# An antibody Fv at the surface of ThiS

## The starting interface

The starting design is an antibody Fv modelled against ThiS, a bacterial sulfur carrier protein. Every structure and outcome here reflects a computed prediction of the interface, not a laboratory measurement.

Target sequence: MISITVNEKPIRIEKNTNVLQLLEKLQTPQNGIAVALNNTIITKDFWKYEILDENDSLLIIQATQGG

Starting design: VH: EVQLVQSGAEVKKPGSSVKVSCKASGGSFSKYAISWVRQAPGQGLEWMGVILPIYDLTNYAQKFQGRVTITADESTSTAYMELSSLRSEDTAVYYCARTQRKSLWTYLGYWGQGTLVTVSS VL: NFMLTQPHSVSESPGKTVTISCTRSSGSIGLGSVQWYQQRPGSAPTTVIYENSKRFSGVPDRFSGSIDSSSNSASLTISGLKTEDEADYYCQSVSIFSASWVFGGGTKLTVL

Structure prediction before any mutation:
């Protein structure tokens, strides 16, 4: 288990979880969002390659939420 | 403690190829990205490409596409950069560097000592 | 792709403050984290600032980093300048859409 933050809330997840797997476990809609990992936007094509690590900061930003 | 040790300096003729090695020790290898960055004499840093060994995922700077091949051998914890069709302007110090985090897009926390490749006409 | 533009050289006296700029040519500076590396002659680069403003382990707190969306730039600020700070400094960011790393052209800092 490792500790990360998602939208500034701490959560514990299994080691070797990637960003795509995390979004699936959180049941986050994958369309209409942007994802930033440690101040860098990660495009959808790379979510499956981004392995989360201890104390990573993930921001999930809904592009349609502002309307 | 992660250390990156590169192969020794090389002198090459134009038109030949060079393959520089970068052996990692003191940590996990396959889940961390290895980038290659070169520096010509008196010039700045120039990114060449990256490999993420666990997925054999490579990406190359446009300038080097078609001439550079980056590989990794997980059994020896060693990354390689091969540059073909060498020219005099390829004379540079070649660095390997590993990311600090398991992310492809994070900062380069560990740097090799550099390998001077001289291409003499 | 985009470019990161730095001044070629800056100089300042010991004890003073210097700021090195790093301007992104296209796309927002906020799309990728900005790093700053220091390189002394004959040595490999070392990390000074990562993730826009975080100091790497062992880096004195007189080094600071920031980004500014209005000028689309990042800055490295060194206060209380010391002769040992004389080095080349490179900013770096990531082009997510082309999956590439981008270095600025580098800035030679002279302490006189």
């Amino acid at each position: 288990m490792i500790s990360i933050t998602v939208n500034e809330k701490p959560i514990r997840i299994e080691k070797n979880t990637n960003v795509l797997q995390l979004l699936e476990k959180l049941q986050t809609p994958q369309n209409g969002i942007a994802v930033a990992l440690n101040n860098t936007i990660i495009t959808k094509d790379f979510w499956k390659y981004e392995i989360l690590d201890e104390n990573d900061s993930l921001l999930i930003i809904q592009a349609t939420q502002g309307g | 403690e992660v250390q990156l040790v590169q192969s020794g300096a090389e002198v090459k003729k134009p038109g030949s190829s060079v393959k520089v090695s970068c052996k990692a020790s003191g940590g996990s290898f396959s889940k961390y990205a290895i980038s290659w960055v070169r520096q010509a004499p008196g010039q700045g840093l120039e990114w060449m490409g990256v490999i993420l060994p666990i997925y054999d995922l490579t990406n190359y700077a446009q300038k080097f596409q078609g001439r550079v091949t980056i590989t990794a051998d997980e059994s020896t914890s060693t990354a390689y950069m091969e540059l073909s069709s060498l020219r005099s302007e390829d004379t540079a110090v070649y660095y390997c560097a590993r990311t600090q985090r398991k992310s492809l897009w994070t900062y380069l926390g560990y740097w090799g000592q550099g390998t001077l490749v001289t291409v003499s006409s | 792709n985009f470019m990161l533009t730095q001044p070629h050289s800056v100089s300042e006296s010991p004890g003073k403050t210097v700021t090195i700029s790093c301007t992104r040519s296209s796309g927002s500076i906020g799309l990728g984290s900005v790093q700053w590396y220091q390189q002394r002659p004959g040595s490999a680069p070392t990390t000074v600032i990562y993730e826009n403003s975080k100091r790497f382990s062992g880096v004195p707190d007189r080094f600071s980093g920031s980004i500014d969306s209005s000028s689309n730039s990042a800055s490295l600020t060194i206060s209380g300048l010391k002769t040992e700070d004389e080095a080349d400094y490179y900013c770096q960011s990531v082009s997510i859409f082309s999956a590439s790393w981008v270095f600025g052209g580098g800035t030679k800092l002279t302490v006189l």

Binder residues are marked HC (heavy chain) or LC (light chain) and numbered sequentially along each chain, not by an antibody scheme.

CDR-H3 spans polar and hydrophobic parts of the site. HC R101 forms a salt bridge with target D56, HC S103 hydrogen-bonds to target E50, and HC W105 rests on target I42 and F46. In CDR-H2, HC Y55 and HC L57 lie against target Y49, while CDR-L1 makes backbone hydrogen bonds with target N39 and I41. Each round compares a variant with the parent sequence, meaning the best design up to that point.

## CDR-H3

In round 1, HC R101H makes the predicted interaction much weaker than that of the parent sequence. The arginine lies against target N38 and pairs with target D56, whereas the histidine variant cannot be placed reliably. Histidine is shorter and mostly uncharged at neutral pH, so it is probably a poor partner for the aspartate. Arginine stays.

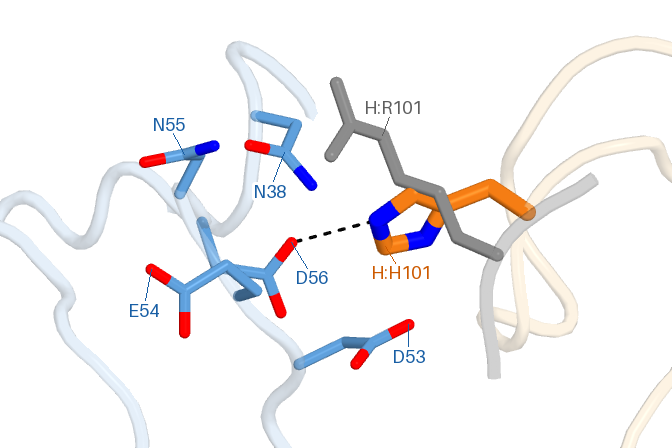
HC R101H near target N38 and D56, with the old side chain in gray, the new one in orange and target residues in blue. These views use one predicted model apiece and draw its polar contacts as dashes; the discussion ignores those that don't recur across predictions.

When HC W105F is introduced in round 2, the modelled complex is tighter. Phenylalanine gives up the tryptophan's hydrogen bond to target E50, but keeps the contacts with target I42 and F46 and also packs against target T40 and E50. The smaller ring may fit this partly hydrophobic patch well enough to outweigh the missing bond. The replacement enters the parent sequence.

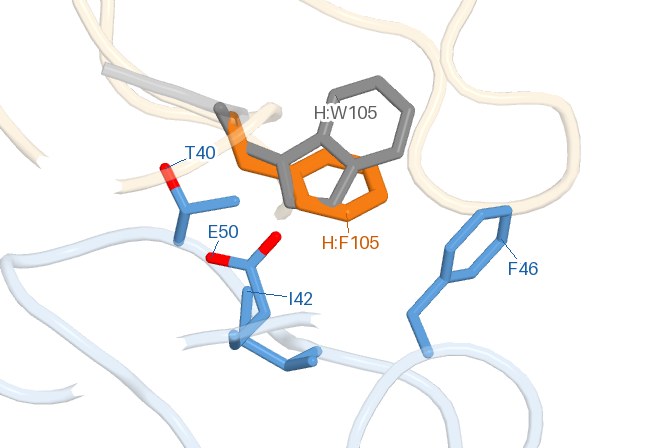
HC W105F among target T40, I42, F46 and E50.

Round 3 assesses HC F105I/LC S33K, and the binder is predicted to fall far short of the parent sequence. In the parent, HC F105 covers target I42 and F46, and LC S33 hydrogen-bonds to target N39 and T40. The rejected variant has no dependable binding geometry. Either losing the flat ring or putting a long, charged side chain at a close polar contact could be responsible.

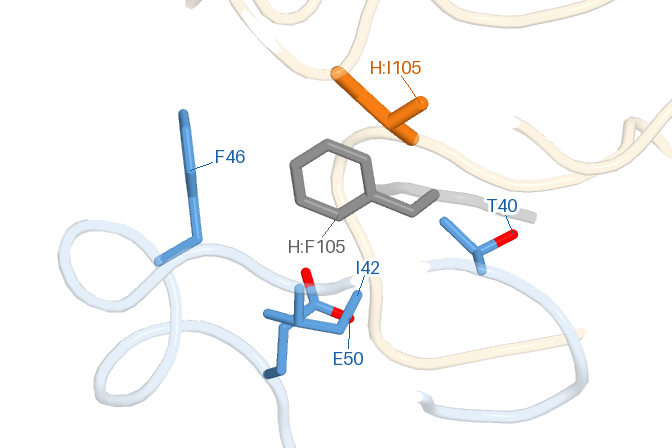
HC F105I near target T40, I42, F46 and E50, with the variant overlaid on the parent's pose.

If the binder takes on HC L104F/F105S, as in round 4, its engagement is expected to be severely impaired. Both original side chains touch target F46, and HC L104 also makes a backbone hydrogen bond to target E50. The new contacts are uncertain. Serine removes much of the hydrophobic surface, but its effect cannot be separated from that of the bulkier neighbor. Neither replacement is kept.

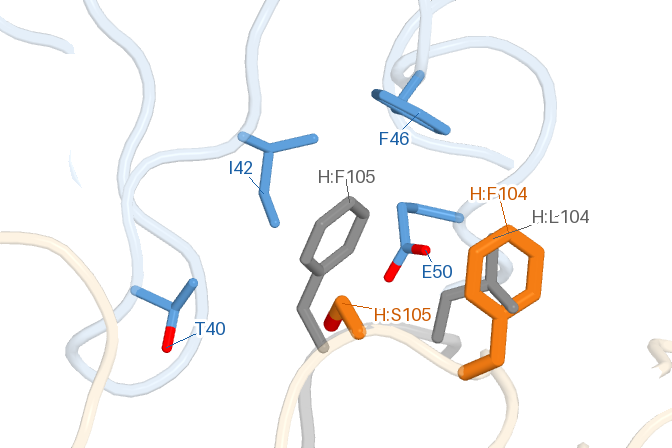
HC L104F/F105S superimposed on the parent's pose, beside target I42, F46 and E50.

Relative to the parent sequence, HC K102P/F105V in round 5 greatly weakens the computed interaction. HC K102 normally lies along target I51 and forms a salt bridge with target D53, and the variant's position is unresolved. Proline removes that charge and restricts the backbone, while valine offers less reach toward target I42 and F46. Either could matter, and the pair is dropped.

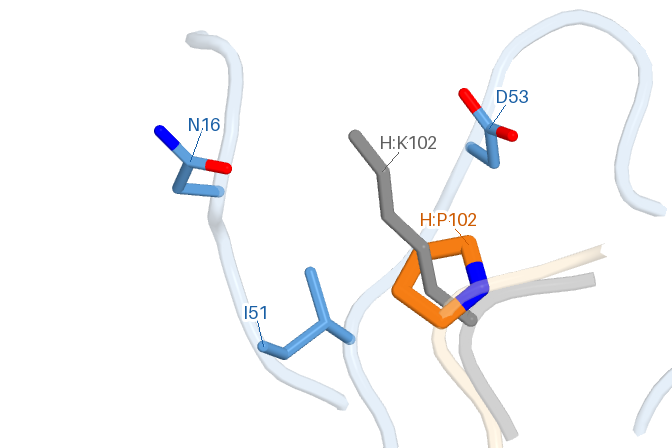
HC K102P beside target N16, I51 and D53.

With HC R101A/K102E in round 6, the predicted complex is far weaker, and the parent sequence stands. The replacements remove the positive partners of target D56 and D53 and introduce a negative charge. Poor charge matching with this acidic loop is a plausible cause, although there is no trustworthy pose to confirm it.

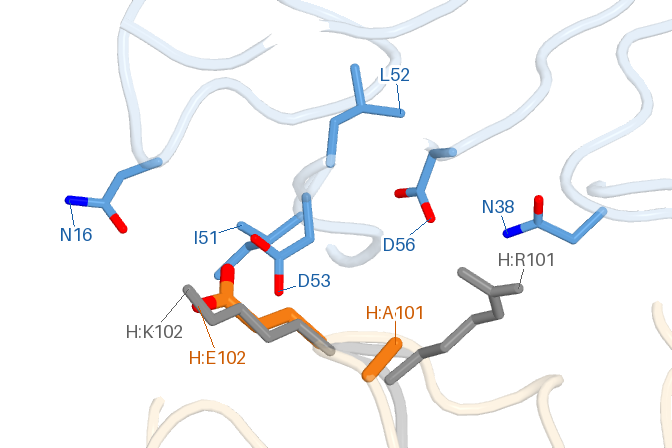
HC R101A/K102E laid onto the parent's pose, near target N38, I51, D53 and D56.

Round 7 tests HC K102L alone, and the binder underperforms the parent sequence in the prediction. Leucine still touches target I51 but loses both the packing and the salt bridge with target D53. HC K31 also parts from target N16 and I51, although hydrogen bonds appear elsewhere. Lysine, which is retained, seems to suit the site by combining a hydrocarbon stem with a charged tip.

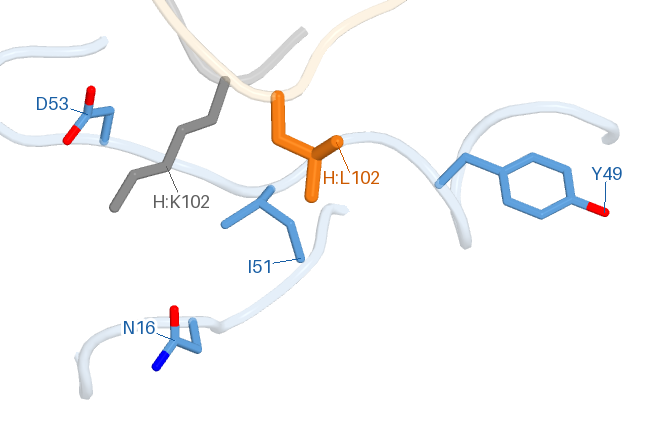
HC K102L with target N16, Y49, I51 and D53.

## CDR-L2

With LC N52S in round 8, engagement is predicted to be impaired. The asparagine only grazes target N39, and serine makes no consistent contact. Nearby, LC S33 loses its backbone hydrogen bond and packing with target N39. This suggests that LC N52 acts indirectly by helping to position CDR-L1. It remains in the parent sequence.

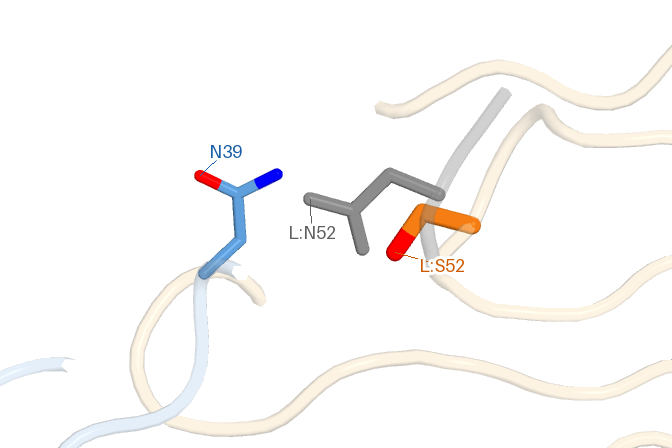
LC N52S next to target N39.

## CDR-H2 and CDR-H3

In round 9, HC Y55G makes the modelled interaction much weaker than the parent's. The tyrosine ring lies against target Y49, and glycine has no side chain to take its place. HC L52 gains contact with target Y49, while HC R101, HC K102 and LC S33 each give up some contact elsewhere. The loss of aromatic packing, perhaps with added loop flexibility, is the likely cause. Tyrosine is kept.

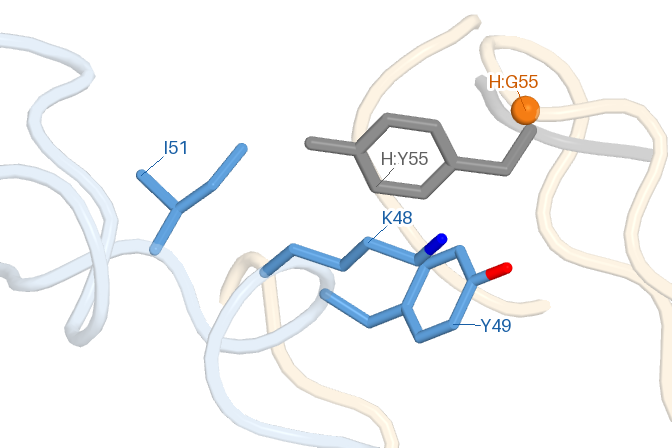
HC Y55G near target K48, Y49 and I51.

When HC L57F/S103N is introduced in round 10, the complex is predicted to be tighter. HC F57 reaches target F46 as well as Y49. HC N103 trades the serine's hydrogen bond to target E50 for bonds to target N38, D56 and the backbone of I51, and it also touches target L37.

The surroundings adjust too: HC Y55 gains a hydrogen bond to target N18, while HC L104 loses its packing on target F46. Wider aromatic contact and a richer polar network may both help, but neither replacement is tested alone. Both are carried forward.

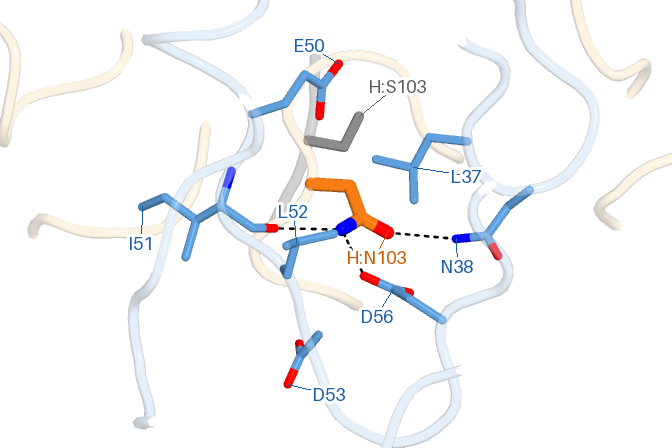
HC S103N among target L37, N38, E50, I51 and D56.

Round 11 assesses HC R101Y, and the binder is computed to underperform the updated parent sequence. Arginine now hydrogen-bonds to the backbone of target E54 as well as pairing with target D56. Tyrosine exchanges these interactions for packing against target D53. A neutral ring appears to be an inadequate substitute for positive charge on this acidic loop, so the replacement is set aside.

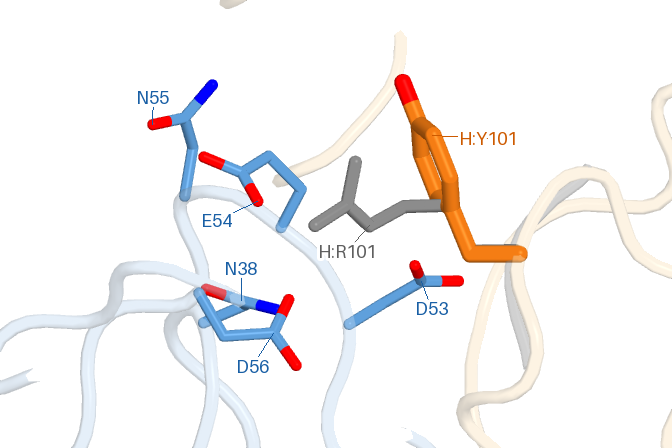
HC R101Y facing target D53, E54 and D56.

## CDR-L1 and CDR-H1

If the binder takes on LC G32A, as in round 12, its engagement is expected to be enhanced. Glycine only skims target N39 and T40, whereas the alanine methyl group settles against target T40. It probably fills a small gap, and it may also steady the backbone between LC L31 and LC S33, which both hydrogen-bond to the target. Alanine joins the parent sequence.

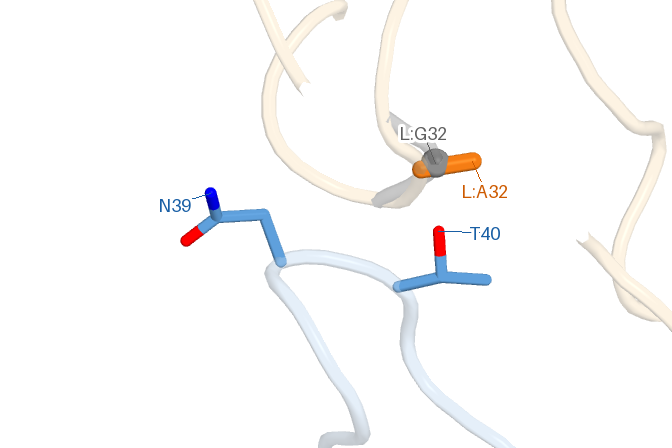
LC G32A beside target N39 and T40.

Relative to that parent, HC K31R in round 13 makes the predicted interaction neither stronger nor weaker. Both side chains lie against target N16 and I51, suggesting that either long, basic residue can supply this contact. HC R101 picks up packing on target D53 without evident benefit. The parent sequence keeps lysine.

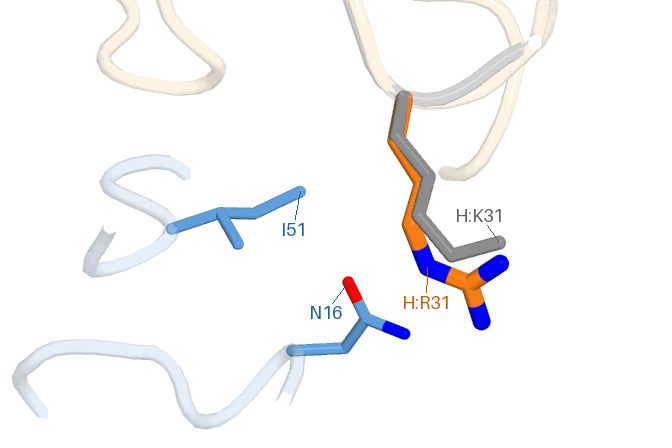
HC K31R alongside target N16 and I51.

When LC G30A is introduced in round 14, the modelled complex is about as tight as before. Glycine and alanine alike make only glancing contact with target N39. Unlike at LC position 32, the added methyl group apparently finds no surface to rest on, and it is not adopted.

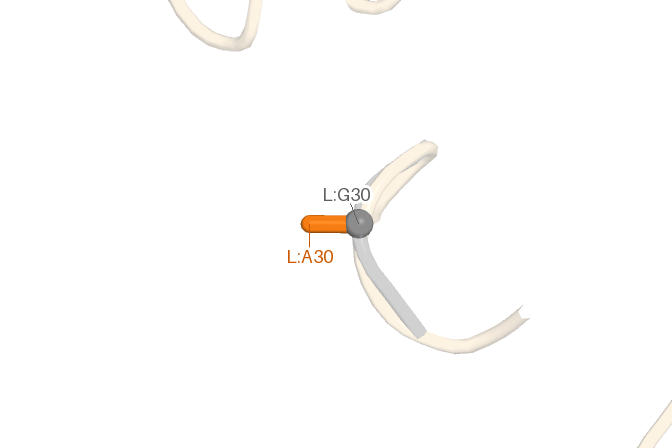
LC G30A, with no target residue near enough to be drawn.

## CDR-H2, CDR-L3 and CDR-H3

Round 15 tests HC Y55F/LC A99T, and predicted binding falls below that of the parent sequence. HC F55 still packs against target Y49 and I51 but lacks the hydroxyl that bonds to target N18. LC T99 touches target F46, as alanine does. Elsewhere, HC L52 leaves target Y49 and LC I96 leaves target T43, while HC L104 regains target F46. The missing hydrogen bond or the bulkier threonine could explain the result, and neither replacement is retained.

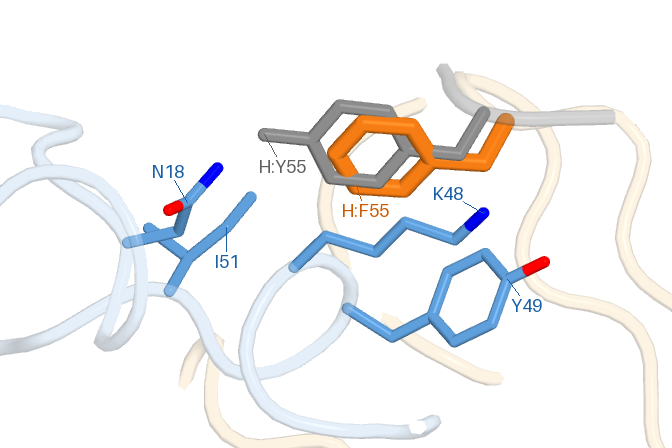
HC Y55F with target N18, Y49 and I51.

With HC R101K in round 16, engagement is expected to be preserved. Lysine loses the hydrogen bond to the backbone of target E54, but keeps the salt bridge with target D56 and adds contact with target D53. Set beside the histidine and tyrosine results, this points to a positive charge on a long side chain as the important feature. Arginine stays in the parent sequence.

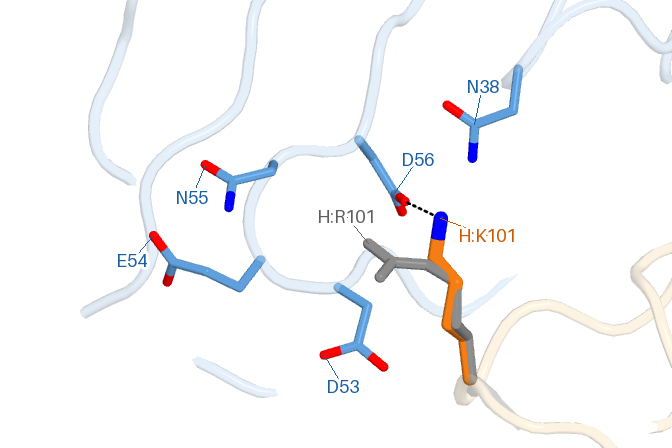
HC R101K near target D53, E54 and D56.

In round 17, LC I96V leaves the computed interaction about as strong as the parent's. Isoleucine rests on target I41 and T43, while the shorter valine only brushes these residues and target T40 and F46. The reduced contact has no clear cost, so this packing may contribute little. The parent sequence is unchanged.

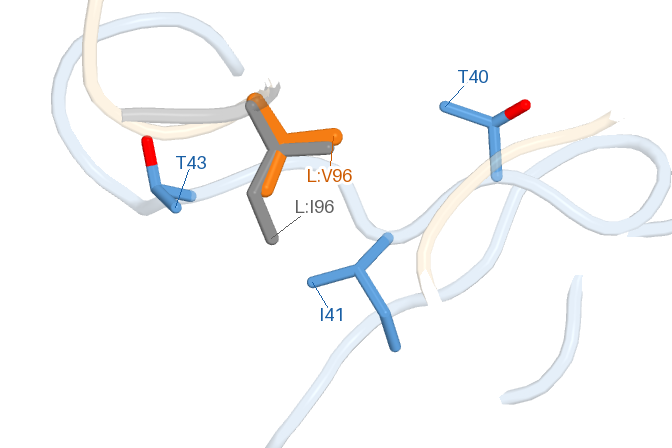
LC I96V beside target T40, I41 and T43.

## The whole interface

The best design is the parent sequence established in round 12, which carries HC L57F/S103N/W105F and LC G32A. It is predicted to bind far better than the starting design, and its interface is modelled with confidence.

Final design: VH: EVQLVQSGAEVKKPGSSVKVSCKASGGSFSKYAISWVRQAPGQGLEWMGVILPIYDFTNYAQKFQGRVTITADESTSTAYMELSSLRSEDTAVYYCARTQRKNLFTYLGYWGQGTLVTVSS VL: NFMLTQPHSVSESPGKTVTISCTRSSGSIGLASVQWYQQRPGSAPTTVIYENSKRFSGVPDRFSGSIDSSSNSASLTISGLKTEDEADYYCQSVSIFSASWVFGGGTKLTVL

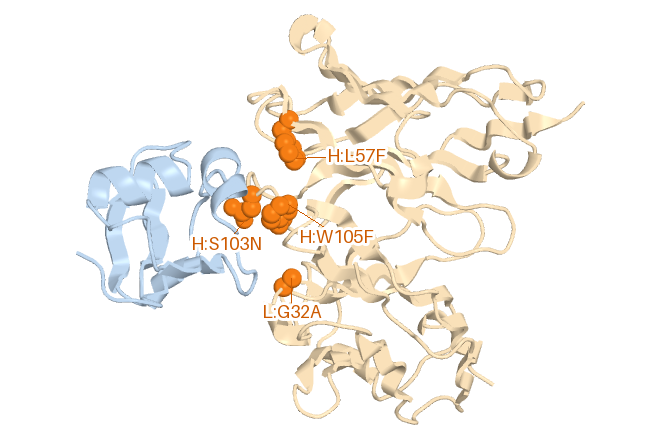
The final complex, with the target in pale blue, the binder in pale orange and the side chains that differ from the start as orange spheres.

## What ThiS asks of a binder

The predictions favor long, positively charged side chains opposite the target's acidic loop: arginine or lysine at HC 101 for target D56, and lysine at HC 102 beside target I51 and D53. They also favor aromatic rings on the hydrophobic surfaces, with phenylalanine preferred to tryptophan at HC 105 over target I42 and F46, and tyrosine at HC 55 against target Y49 and within reach of target N18. Phenylalanine at HC 57 and asparagine at HC 103 are favored as a pair, one bridging target F46 and Y49 and the other bonding to target N38, I51 and D56.

On the light chain, the preferred arrangement holds the CDR-L1 backbone against target N39 and I41, with alanine at LC 32, serine at LC 33 and asparagine nearby at LC 52. Conservative replacements at HC 31, LC 30 and LC 96 make little predicted difference.

The predictions argue against removing the positive charge at HC 101 or HC 102, stripping the ring from HC 55, or shortening LC 52 to serine. Nonaromatic residues at HC 105 also appear best avoided, although that evidence comes only from variants carrying a second replacement.